Reading a nanobody interface on Imm1

On the immunity protein Imm1 from Actinoplanes, a phenylalanine sits at the start of a loop, with acidic residues nearby and a stretch of valine- and threonine-rich strands beside it. This site was the target for variants of a 120-residue nanobody. Nothing here was measured: all structures and outcomes are computed predictions.

Target sequence: MRGDSHYSRDHQLGAAMGAWAASRDSPIQTELDGPLDGDELQHIWMLTISGDHLEAVVTLFRGARAEVTVVWFSAKEDGVYTGRGTGLTPGRLTEMLEGIAVMERGGAAPAWLRPVAES

Starting nanobody: QLQLVESGGGLVQAGGSMRLSCAASGTGFIFVMGWHRQAPGKQRELVARIGDRRTDYDDSVKGRFTISRDNTKNTVYLQMNSLKVEDTAVYYCAAVSIDPNADDPTQIYWGQGTQVTVSS

Co-folded model of the target and the binder:
Amino acid sequence: MRGDSHYSRDHQLGAAMGAWAASRDSPIQTELDGPLDGDELQHIWMLTISGDHLEAVVTLFRGARAEVTVVWFSAKEDGVYTGRGTGLTPGRLTEMLEGIAVMERGGAAPAWLRPVAES
Amino acid sequence: QLQLVESGGGLVQAGGSMRLSCAASGTGFIFVMGWHRQAPGKQRELVARIGDRRTDYDDSVKGRFTISRDNTKNTVYLQMNSLKVEDTAVYYCAAVSIDPNADDPTQIYWGQGTQVTVSS
């Protein structure tokens, strides 16, 4: 029962991500890769987001989780940012994606994104 | 794990040109590549980076430096023209890699650096 709900949730998340990606206007462009098949693969979707002020990748994994990487070309907050989501719902995933769009438009980075430490 | 190997540095007269290369090898998806530099006593600073659709340059090098990428060789280049003494630094290649099988999938990798010295 939970296994069935888990697979259904991952498909709902992929659909929400695809819908968000398809509804983007200039300057944001997207490229969606997936669904990926294979027992050895950990991720099932990869969304690339390109705008005038950032490039980002959102990787959706089996089990309603995602990793986000943003390279942000902001005069004040330039850098590489990463974040993750677990226990995702379609609504929360969409909210995270909109947070990236806000960064493109010149807004603040959402709290769930943190700068990647340089070694 | 990703390894970055820079080449092409050396000594050049002001006004001259030089091309740096950085070859990447290893696992993971290489998302963004770029060049940083560090002059003695200063912090490492971004020079240029190249992503899927976009390049970005520090203002001090715009119009003089060009970053490019050869995806068939997993190699990024920095063409440096009209070099100035203030461009003297160790130049580091950097890559943002995404490895979905890693515990921390997003990593920044750095090369060992290559010295560029511009003499007057």

Residues are numbered sequentially along each chain, not by an antibody scheme. In the starting model, the binder's CDR2 loop lay against that phenylalanine, target F73, while CDR1 and CDR3 covered the strands. Each variant was made from the best design so far, called the working design.

The predicted interface for R49->L + R53->N, both in CDR2, was far worse than that of the starting design. Binder R49 had rested against target V71 and F73 and formed a salt bridge with D78, while binder R53 touched target S50 and made a backbone hydrogen bond to E55. Removing two positive charges beside an acidic surface may have been costly, but the variant could not be placed reliably, so its contacts are unknown.

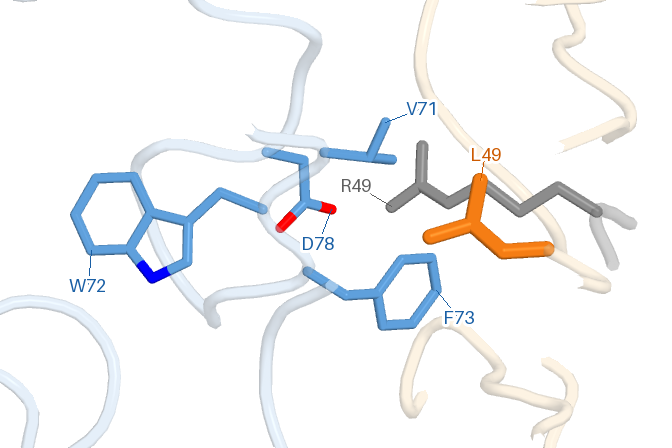
R49->L beside target V71, W72, F73 and D78, with the old side chain in gray, the new one in orange and target residues in blue. Here and below, any dashes link polar atoms that lie close in one sampled model; the discussion ignores those that don't recur across predictions.

Modeling suggested that G51->D + I98->L greatly loosened binding. Binder G51 in CDR2 had only grazed target E55, and I98 in CDR3 had sat on target V57 and T69. No trustworthy arrangement emerged for the variant. An aspartate near E55 could bring crowding and repulsion, and leucine branches differently from isoleucine, so either change may have contributed.

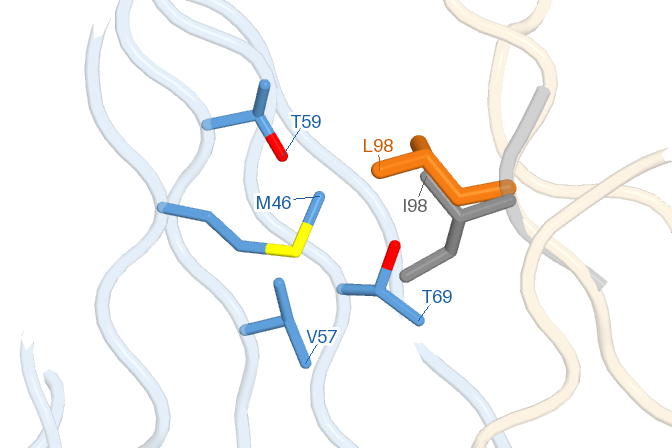
I98->L with target M46, V57, T59 and T69, the variant overlaid on the earlier design's pose.

In CDR3, P100->Q + T106->N sharply reduced predicted binding. Binder P100 had leaned on target F61, whereas the glutamine met H43 instead. Asparagine at binder position 106 kept the hydrogen bond to target T69 but lost threonine's packing against T69 and T82. Both changes gave up nonpolar contact, which the surviving hydrogen bond apparently could not make up for.

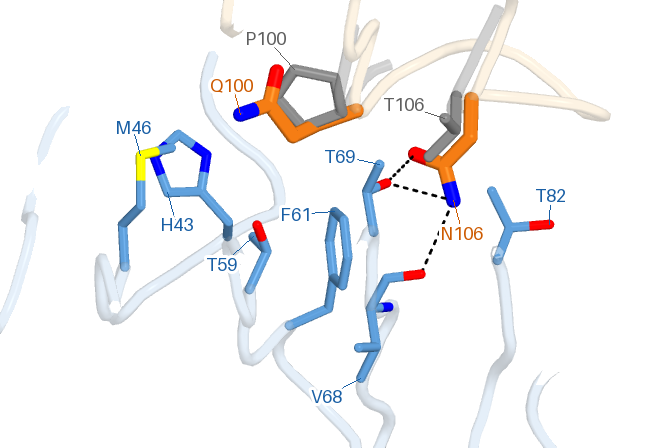
T106->N and P100->Q among target H43, F61, T69 and T82.

When R53->N + I108->F was introduced, predicted binding declined steeply. Binder N53 kept the arginine's contacts and added a hydrogen bond to target S50. In CDR3, I108 had spanned target V80 and V116, but phenylalanine reached only V80. A poorly fitting ring or the lost positive charge could be responsible, though these modest contact differences do not explain so large a drop.

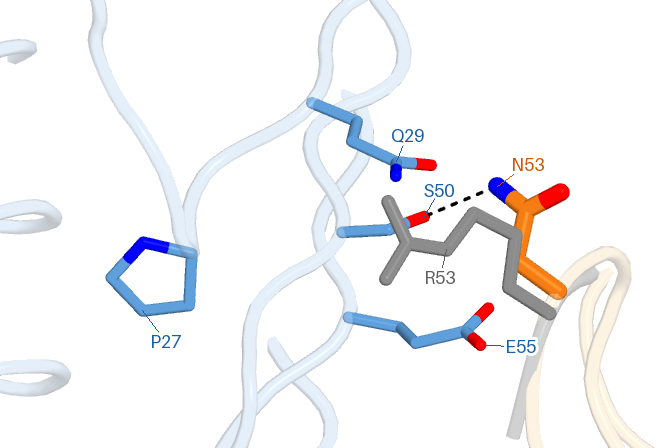
R53->N near target P27, Q29, S50 and E55.

Computationally, the binder carrying I98->L + T106->S bound less favorably than the working design. Its leucine merely brushed target V57, T59 and T69, and its serine kept the hydrogen bond to T69 without threonine's packing. Binder F31 and R53 also lost contacts. Isoleucine and threonine both branch at the beta carbon, next to the backbone, and that compact bulk may suit these strands.

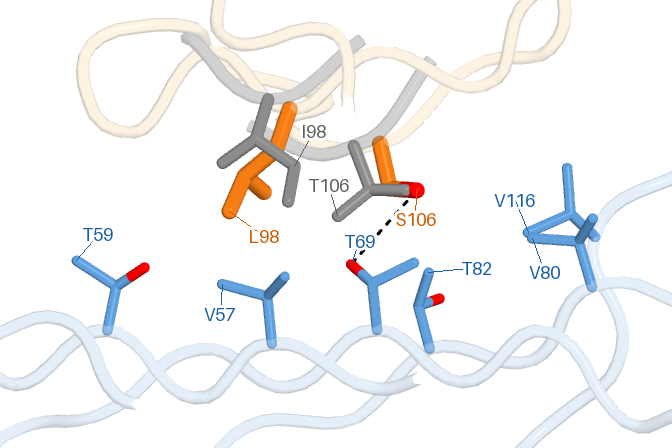
T106->S and I98->L with target V57, T59, T69 and T82.

The calculations placed I98->M + T106->D below the working design. Binder M98 left target V57 and T69 for E67, while D106 lost the hydrogen bond to T69 and only skimmed target V116. Binder F29, V32 and V96 gained packing, but this seems not to have compensated for losing both of these holds on T69.

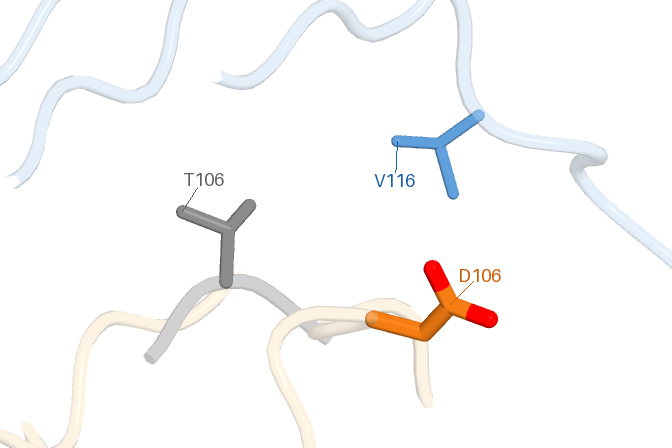
T106->D near target V116, with the old binder overlaid on the new pose.

For R53->D + P100->V, the predicted interface was much poorer than the working design's. Binder R53 had contacted target S50 and E55, and P100 had contacted target F61, but the new model was too uncertain to show what replaced them. Reversing a charge near E55 is a plausible cause, although neither change was tested alone.

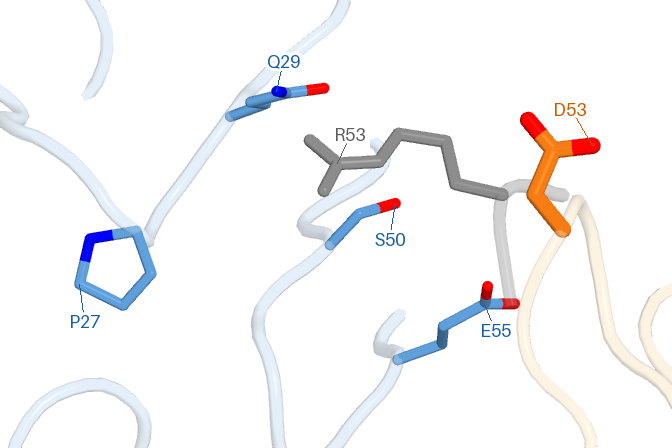
R53->D near target P27, Q29, S50 and E55.

The modeling indicated that R49->T + V96->F weakened binding by a wide margin, and it produced no dependable complex. Threonine is probably too short to reproduce binder R49's reach to target V71, F73 and D78. In CDR3, binder V96 had fitted against target V80, where a phenylalanine may have been too bulky.

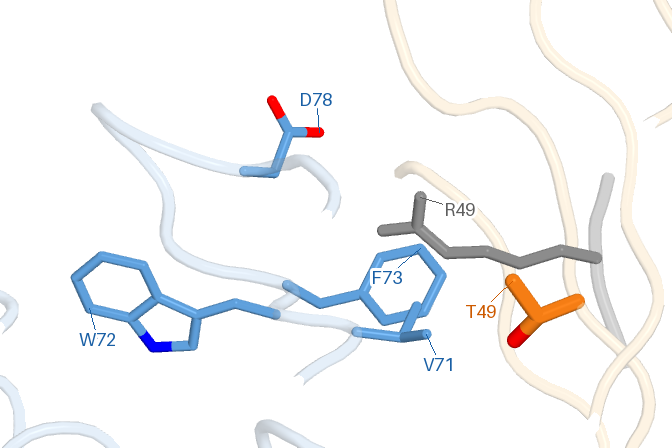
R49->T beside target V71, W72, F73 and D78.

In this binder, D52->E + I108->T reduced predicted binding. Binder D52 in CDR2 had sat close to the like charge of target E31. Glutamate avoided that approach and kept the backbone hydrogen bond to target E55. Binder T108, however, made only glancing contact with target V116 and E118, so losing isoleucine's hydrophobic packing on V80 and V116 may have outweighed any relief.

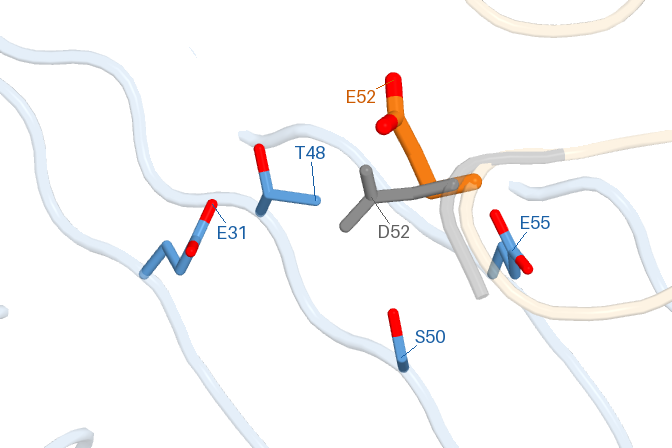
Binder D52->E with target E31, T48, S50 and E55.

With F31->Y + D103->E in place, binding was predicted to decline. Binder F31 in CDR1 had covered target E55, A56, V57, T69 and V71. Tyrosine hydrogen-bonded to target T48 and packed only there and on V57, as though its hydroxyl had drawn the ring off the broader patch. In CDR3, binder D103 had scarcely reached target R84, and glutamate found no lasting partner.

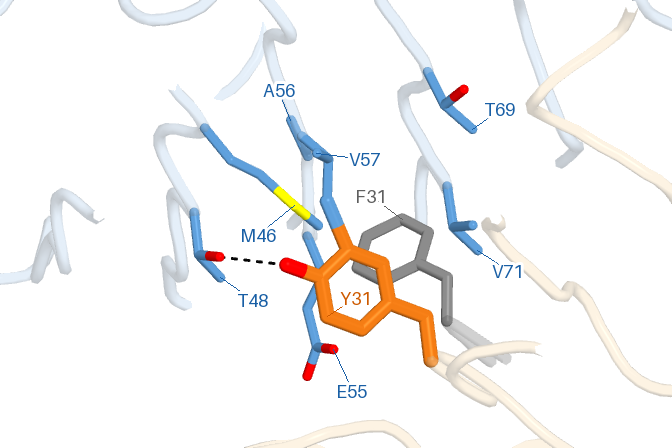
F31->Y among target T48, E55, A56, V57, T69 and V71.

In the computation, the binder with R49->H alone bound less well than the working design. Histidine stayed against target F73 but lost V71 and the salt bridge to D78. Nearby, binder R53 lost its backbone bond to target E55, and binder R54 exchanged a hydrogen bond to the backbone of target D52 for a salt bridge with that residue. This single change suggests that arginine's length, charge or both mattered at position 49.

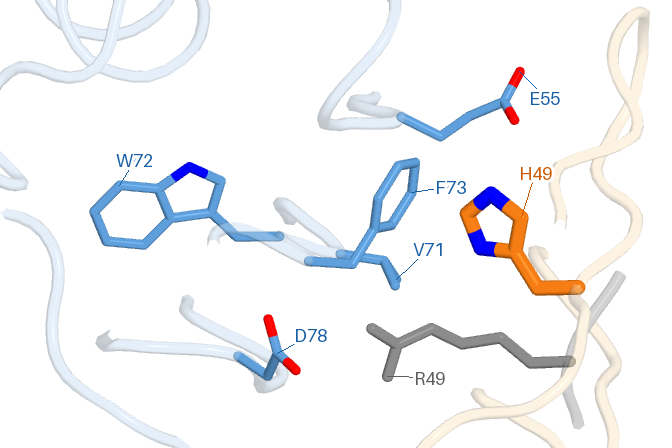
R49->H beside target E55, V71, F73 and D78.

The prediction put I98->V + D104->R, both in CDR3, about level with the working design. Binder V98 held on to target V57 but not T69, and position 104 traded a faint contact with target R84 for one with E67. Valine retains beta branching, which may explain why it was tolerated in this pair. The changes were not kept, and the starting sequence remained the working design.

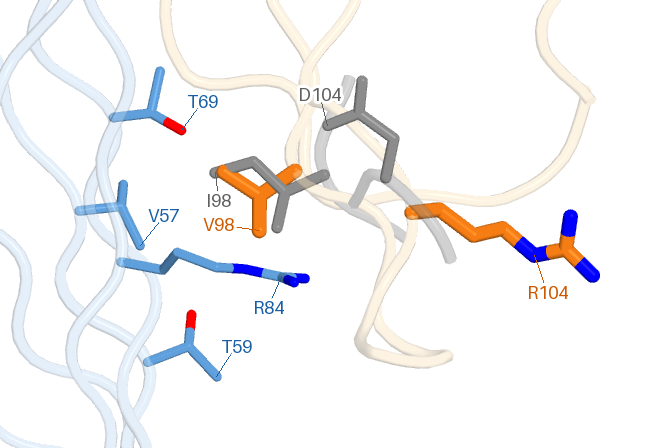
I98->V and D104->R with target V57, T59, T69 and R84.

The predicted interface for P105->V in CDR3 was better than the working design's, and the change was carried forward. Proline and valine both lay against target E67, so the contacts do not explain the gain. One possibility is that removing proline's ring let the loop settle more comfortably.

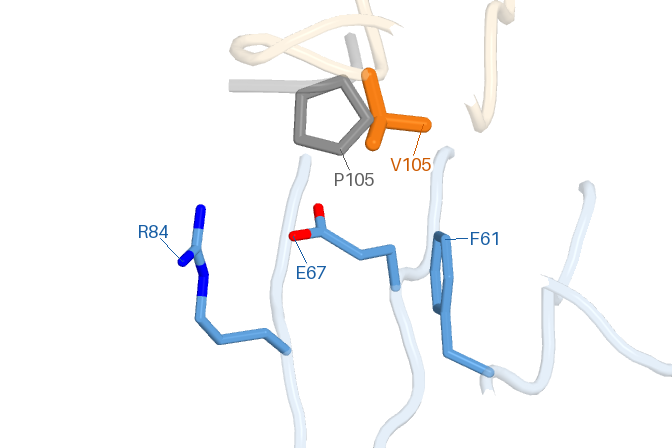
P105->V near target F61, E67 and R84.

The models suggested that R54->E + P100->H loosened binding severely compared with the new working design. Binder R54 in CDR2 had packed against target D52 and F73, with backbone-mediated hydrogen bonds to target D52 and E55. Binder P100 by now touched target H43, T59 and F61. The variant had no reliable placement. Glutamate may have been repelled by its acidic neighbors, and histidine may have fitted poorly where proline had been.

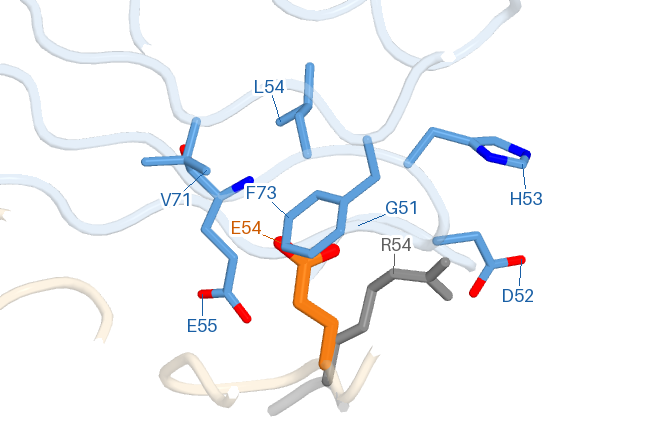
R54->E with target D52, E55 and F73, the variant overlaid on the earlier design's pose.

In the working design, D52->K + P100->V boosted predicted binding, and both changes were kept. Binder K52 turned the like-charge encounter with target E31 into a salt bridge and preserved the backbone bond to E55. Binder V100 still met target H43 and F61, though no longer T59, and binder T106 lost its packing on target T82. The new charge pair is an appealing explanation, but its share cannot be separated from the valine's. The same valine had fared badly alongside R53->D, a reminder that a pair's outcome is no verdict on each member.

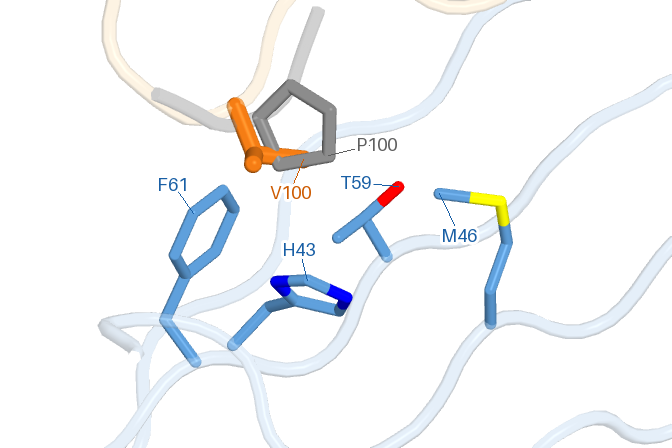
P100->V among target H43, M46, T59 and F61.

When D56->E + D103->E was added, predicted binding improved, and this variant became the working design. Binder D56 in CDR2 had been near the like charge of target D78, while the longer glutamate lay along target F73 and S74. Binder E103 again had no stable contact in place of aspartate's slight touch on target R84. Elsewhere, binder V32 reached target F73, and framework residue L46 gained packing and a backbone-to-backbone hydrogen bond with target K76, although binder R49 lost its salt bridge to D78. A closer fit around this target loop may account for the gain, but neither change was isolated.

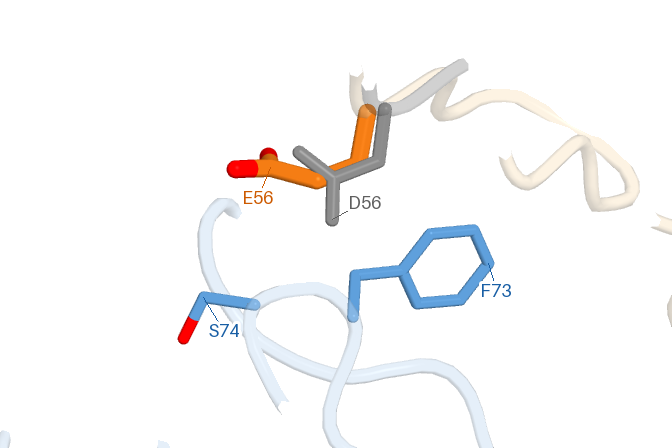
D56->E beside target F73 and S74.

The best design overall carried D52->K + D56->E + P100->V + D103->E + P105->V. It was predicted to bind far better than the start, and its interface was modeled with confidence.

Final nanobody: QLQLVESGGGLVQAGGSMRLSCAASGTGFIFVMGWHRQAPGKQRELVARIGKRRTEYDDSVKGRFTISRDNTKNTVYLQMNSLKVEDTAVYYCAAVSIDVNAEDVTQIYWGQGTQVTVSS

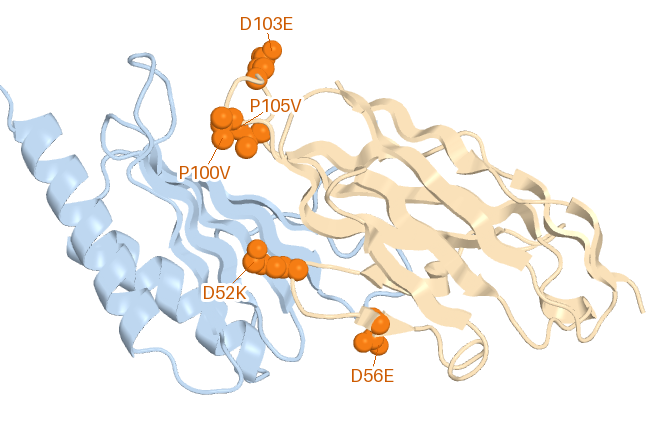
The final complex, with the target in pale blue, the binder in pale orange and the side chains that differ from the start as orange spheres.

Against Imm1, the predictions favor a CDR2 with long, positively charged side chains. Binder K52 paired with target E31, R53 and R54 made backbone bonds to target E55, and R49 rested on target F73 while hydrogen-bonding to the backbone of F73, A75, E77 and D78. Arginine's value at 49 therefore seems to go beyond a single salt bridge. Binder position 56 was an exception to the charge preference, with glutamate fitting against target F73 and S74. In the final model, binder D58 and framework R44 added salt bridges to target K76 and E118, respectively.

Over the strands, the predictions favor phenylalanine at binder position 31 and compact, beta-branched residues in CDR3: valine at 96, 100 and 105, isoleucine or perhaps valine at 98, isoleucine at 108, and threonine at 106 to both pack against and hydrogen-bond with target T69. They argue against shortening R49, placing acids at 51, 53 or 54, putting large rings at 96 or 108, and trading nonpolar packing for polar groups. Most of these preferences rest on paired changes, and only R49 and V105 have the support of a single-change comparison.